# Minibinder design against a glycosyl hydrolase family 32 C-terminal domain

This site poses a problem of mixed chemistry: a binder must cover aromatic and aliphatic side chains while accommodating the acids and arginines among them. The target is a glycosyl hydrolase family 32 C-terminal domain-containing protein from Bacillales, and the binder has 67 residues and three helices.

Target sequence: MVPVEELQKLRNEYIFVPETNISEKITLQHIQGECLEIIAEFSLNERSAEKFGIHVRCSLDGQEKTSVIYDVKDGKIYVDRNYSGKGEGGIRTSVVHGNHDSIKLHLFIDRSSLELFVNDGETVMTTRIYPDPLSTSVELFSEGGVANLIKLDSWTLNDIWR

Starting binder: VNNVNIGQFSSPAGRIALAAALVKGDDELFEELLALALRYDEADGDEEKQSEIMKEAYKIYRERIER

All structures and outcomes here are computed, and none has been confirmed by experiment. Mutations are always in the binder, and each mutant is compared with its parent sequence, the best design up to that point.

## 1. R15F and Y40A

This mutant's predicted engagement with the target fades sharply. Arg15 in helix 1 trades a salt bridge with target Asp110 for packing against target Phe108 and Phe117, while Ala40 in helix 2 loses the tyrosine's contact with target Thr126. The binder also shifts, and neither mutation can be blamed alone.

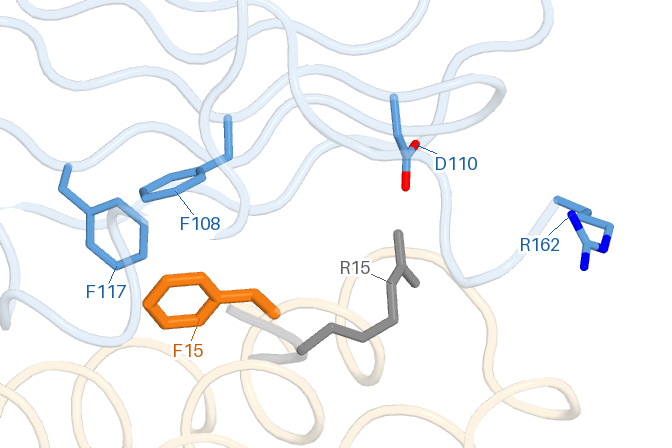
R15F near target Phe108, Asp110 and Phe117, with the old side chain gray, the new one orange and target residues blue. In every panel, a dashed line is a polar contact in that particular model; some don't hold up in repeat predictions, and the text doesn't count them.

## 2. I65V

Relative to the parent sequence, I65V seems to leave modelled complex formation unaffected. Neither side chain at this helix 3 position keeps a steady target contact, so the missing methyl group probably matters little. Ile65 stays.

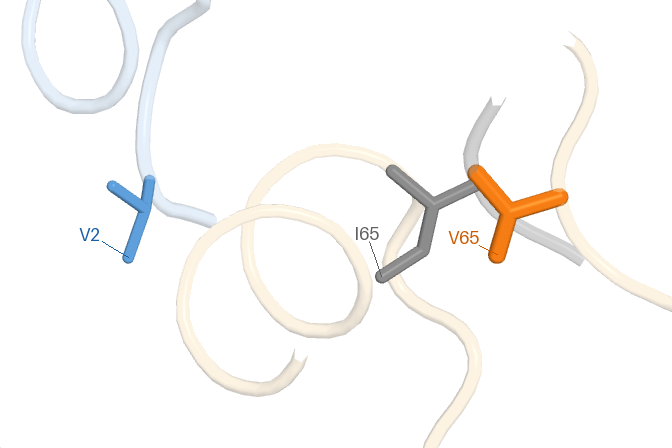
I65V with target Val2.

## 3. E47D and K55D

Together, E47D and K55D produce much looser predicted binding. In the parent's helix 3, Glu47 pairs with target Arg81 and Arg92 and hydrogen-bonds to the backbone of target Arg128, while Lys55 bonds to the backbone of target Glu122. The mutant cannot be placed reliably, so shorter reach at 47 and charge repulsion at 55 are only plausible explanations.

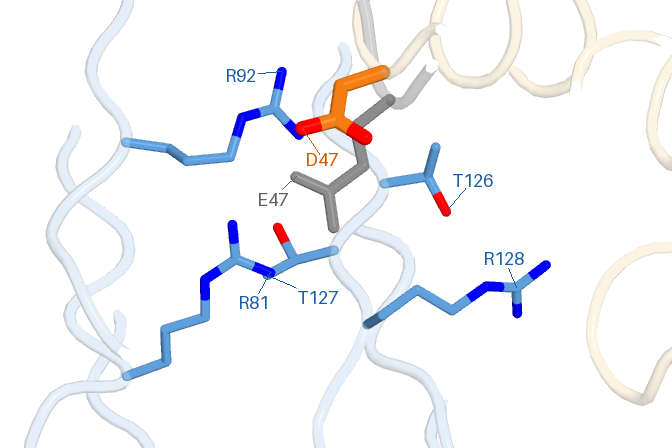
E47D laid onto the parent's pose, with target Arg81, Arg92 and Arg128.

## 4. E47L

The computed outcome of E47L is negative for binding. Leucine rests against target Arg92, Thr126 and Arg128 but cannot form the glutamate's salt bridges or hydrogen bond. Nonpolar contact appears a poor substitute for a carboxylate in this basic patch.

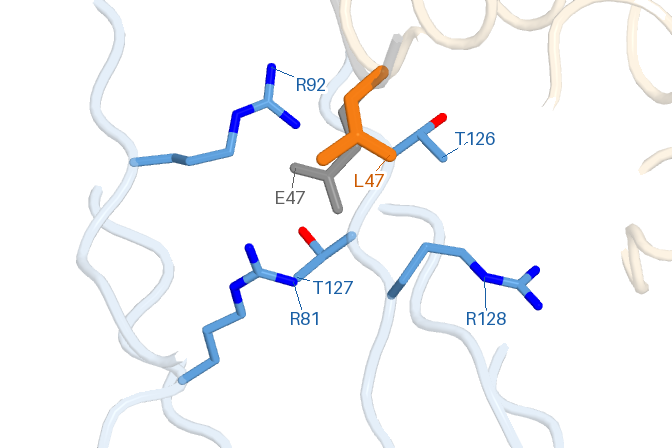
E47L among target Arg81, Arg92, Thr126 and Arg128.

## 5. V23E, E48Q and Y58N

This mutant's engagement is predicted to fade. In helix 3, Asn58 still reaches target Phe117 and Asp120 but loses the tyrosine's packing and hydrogen bond with target His106. Glu23 in helix 1 brings a like charge near target Glu5, while position 48 only grazes target Arg92 before and after. Both the lost ring and the repulsion could contribute.

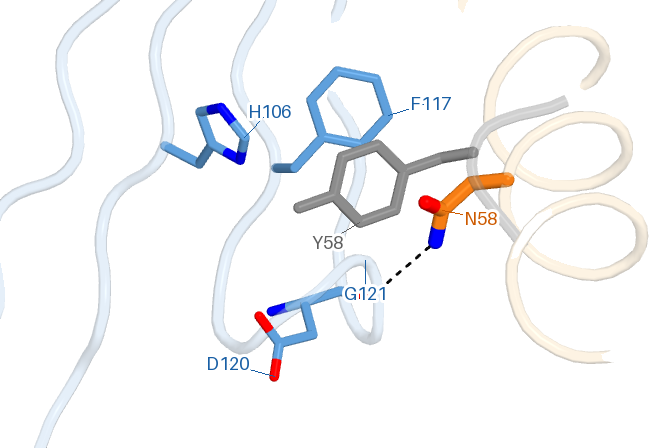
Y58N with target His106, Phe117 and Asp120.

## 6. I6G

In the model, I6G seems to strongly disfavor complex formation. Ile6, in the N-terminal loop, lies against target Trp161, which glycine hardly reaches. The binder shifts, and its Ser11 loses a hydrogen bond to target Glu115. Lost packing and added flexibility may both unsettle the loop.

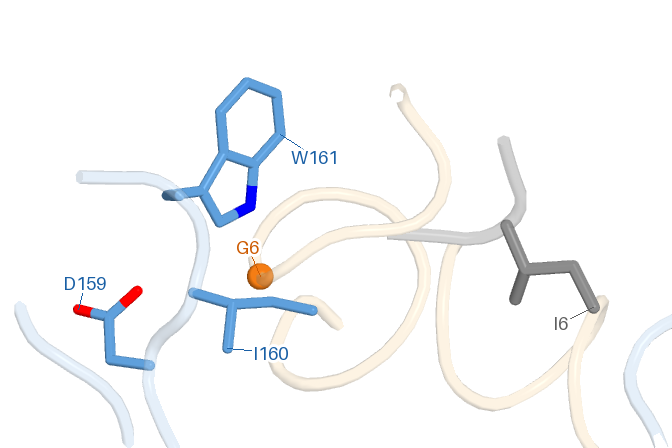
I6G near target Ile160 and Trp161, with the old binder laid onto the new pose.

## 7. P12Q, A20Y and K55R

These mutations produce looser predicted binding than the parent sequence. In helix 1, Gln12 gives up the proline's contacts with target Phe108 and Glu115, and the bridge from binder Arg15 to target Asp110 disappears. Tyr20 gains packing against target Val4 and Leu7, and Arg55 keeps the lysine's contacts. Disruption around position 12 is a plausible cause, though it is not isolated.

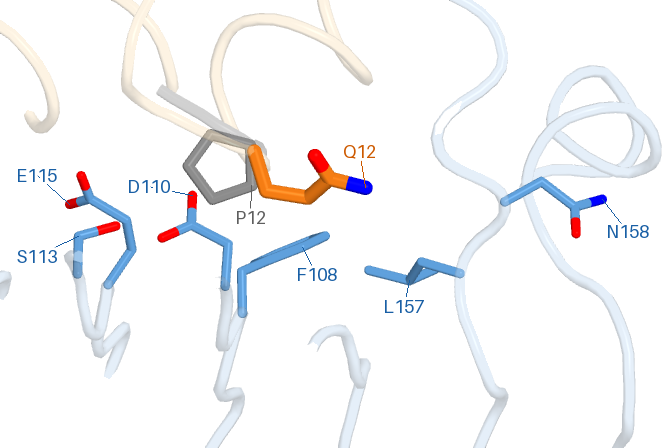
P12Q with target Phe108, Asp110, Glu115 and Leu157.

## 8. S10E, A20W and M54Y

The computed outcome for this combination is strongly negative for binding. In the parent, Met54 in helix 3 sits against target Phe117, Ala20 brushes target Leu7 and Leu10, and loop residue Ser10 skims target Asp110. Crowding by the larger rings or repulsion between acids is possible, but the mutant has no dependable pose to show either.

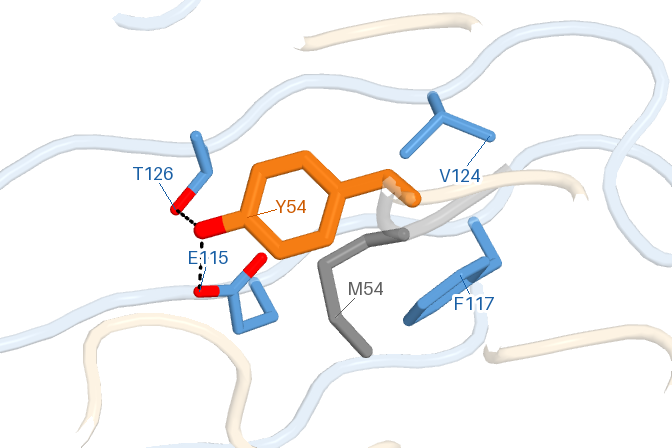
M54Y with target Glu115, Phe117, Val124 and Thr126.

## 9. V23L

The V23L mutant's engagement is predicted to intensify. This helix 1 side chain moves its packing from target Glu6 to Gln8. Leucine's greater reach and helix propensity may help, although the contact change alone explains little. This mutant becomes the parent sequence.

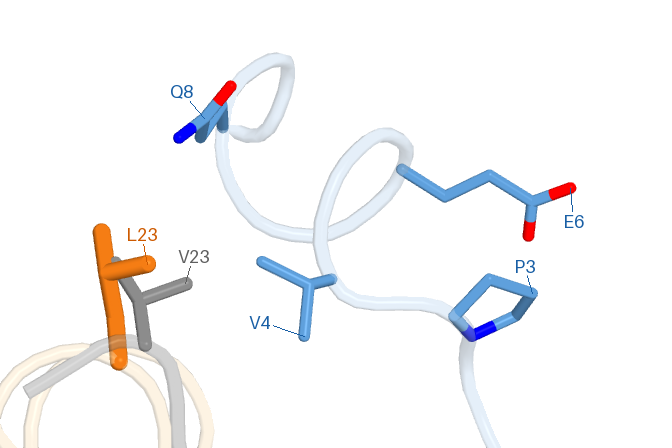
V23L beside target Val4, Glu6 and Gln8.

## 10. A13V, I16W and R62W

Relative to the new parent, these mutations seem to strongly disfavor modelled complex formation. In helix 1, Val13 keeps the alanine's contacts, while Trp16 leaves target Leu157 for Leu10 and Arg11. In helix 3, Trp62 meets target His106 but forfeits a salt bridge with target Asp120. That loss and the bulk at 16 may both count.

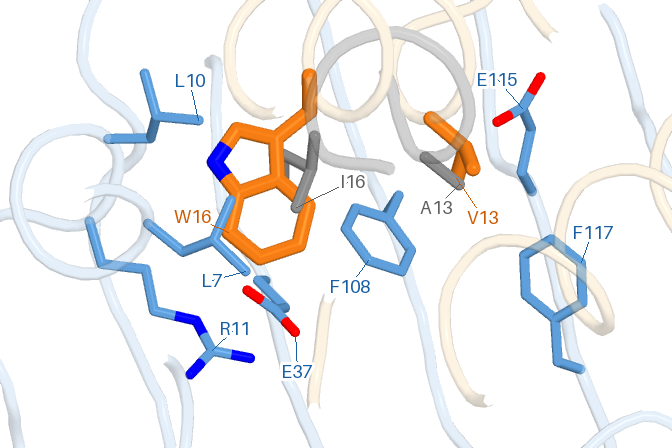
I16W and A13V with target Leu10, Arg11, Phe108 and Phe117.

## 11. E48I

E48I produces predicted binding about equivalent to the parent's. In this parent, Glu48 in helix 3 forms a salt bridge with target Arg92, whereas isoleucine makes no lasting contact. The bridge appears dispensable, perhaps because binder Glu47 also pairs with that arginine. The mutation is not kept.

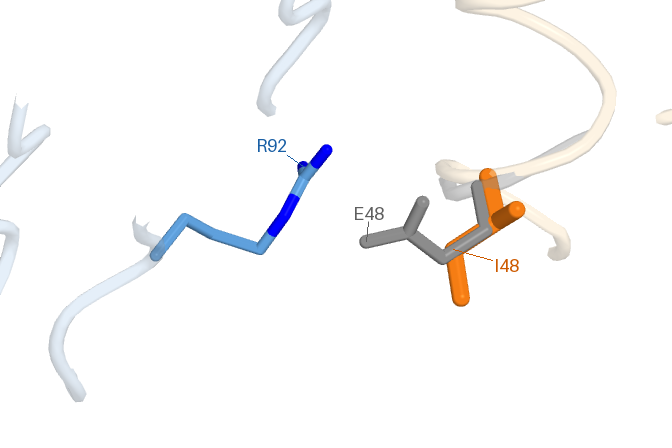
E48I with target Arg92.

## 12. G7S

The computed outcome of G7S is negative for binding. The loop glycine scarcely meets target Trp161, whereas serine hydrogen-bonds to its backbone and packs against it and target Arg162. These gains do not explain the result; the loop may need a conformation that glycine adopts more easily.

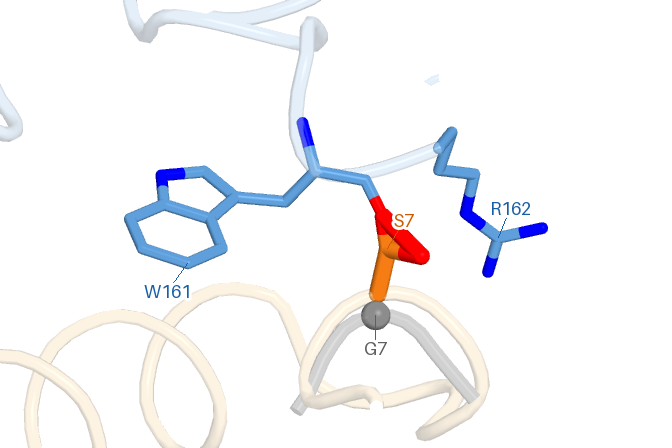
G7S beside target Trp161 and Arg162.

## 13. P12Y

The P12Y mutant's engagement is expected to fade. Tyrosine reaches target Cys35, Leu157 and Trp161 but no longer packs against target Phe108 or Glu115, despite a backbone hydrogen bond to the latter. Like the glutamine mutant, this suggests that compact proline fits better here.

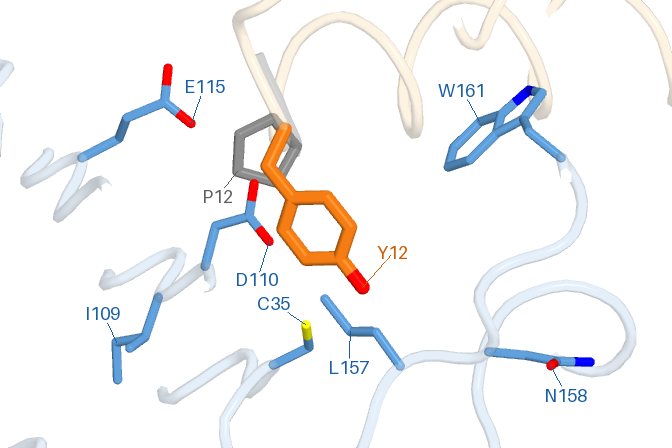
P12Y with target Cys35, Asp110, Leu157 and Trp161.

## 14. R62F

Relative to the parent sequence, R62F seems to disfavor modelled complex formation. Phenylalanine loses the salt bridge to target Asp120 and finds no steady partner. This agrees with the R62W-containing mutant and suggests that the charge pair is useful.

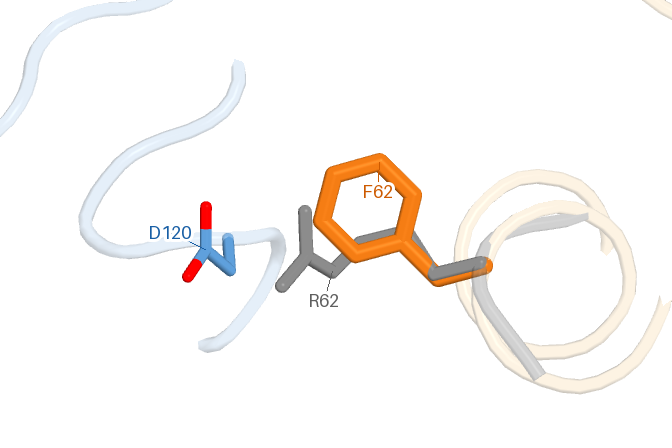
R62F with target Asp120.

## 15. K24M and E66M

K24M and E66M produce tighter predicted binding. Neither original residue holds a steady contact in this parent, but Met24 in helix 1 meets target Val4 and Glu6, and Met66 in helix 3 meets target Leu7. Binder Ile65 gains a backbone hydrogen bond with target Val4, though binder Ile6 loses its packing against target Trp161. Flexible nonpolar side chains may suit the target's N-terminal segment. Both mutations carry forward, with their separate effects unknown.

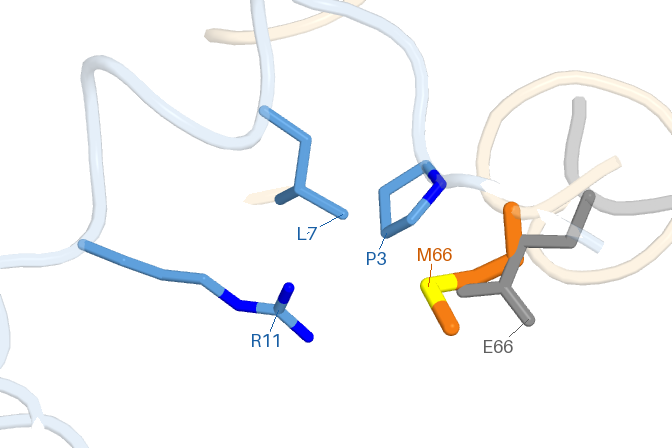
E66M with target Pro3, Leu7 and Arg11.

## 16. A13L, E31N and D44E

Against the updated parent, the computed outcome is positive for binding. Leu13 keeps the alanine's contacts with target Phe108, Phe117 and Glu115 while offering more nonpolar surface. Loop residue Glu44 forms a salt bridge with target Arg128, which the shorter aspartate only grazes. Position 31 in helix 2 has no steady contact either way. Fuller packing and longer reach could each help, and all three mutations are kept.

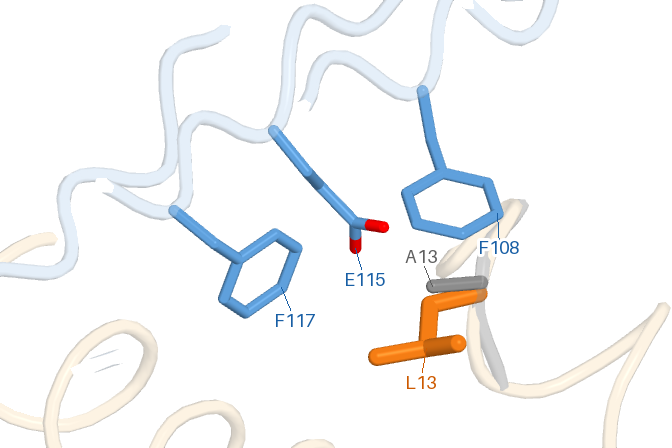
A13L with target Phe108, Glu115 and Phe117.

## What this target wants from a binder

The best design combines A13L, V23L, K24M, E31N, D44E and E66M. It is predicted to bind far better than the start, with a confidently modelled interface.

Final binder: VNNVNIGQFSSPLGRIALAAALLMGDDELFNELLALALRYDEAEGDEEKQSEIMKEAYKIYRERIMR

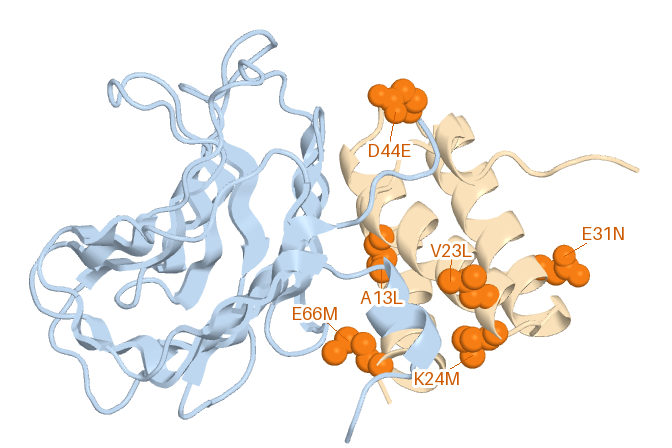
The final complex, with the target pale blue, the binder pale orange and side chains that differ from the start as orange spheres.

The predictions favor nonpolar cover for target Phe108 and Phe117, supplied by binder Pro12, Leu13, Ile16 and Met54, with Tyr58 also bonding to target His106. Around this core they favor long, complementary charges: Glu47 for target Arg81 and Arg92, and Arg62 for target Asp120. Binder Arg15 and Glu44 fit the same pattern, though they change only alongside other mutations. Near the target's N-terminus, the preference is for leucine at 23 and the methionine pair at 24 and 66, although Met66 ends up against target His106.

The predictions argue against glycine at 6, serine at 7, a larger side chain at 12, and hydrophobic replacements at 47 or 62. Every mutant that introduces an aromatic ring fares worse, often with other mutations present, so the modelled preference is for moderate aliphatic additions that leave the key charge pairs intact.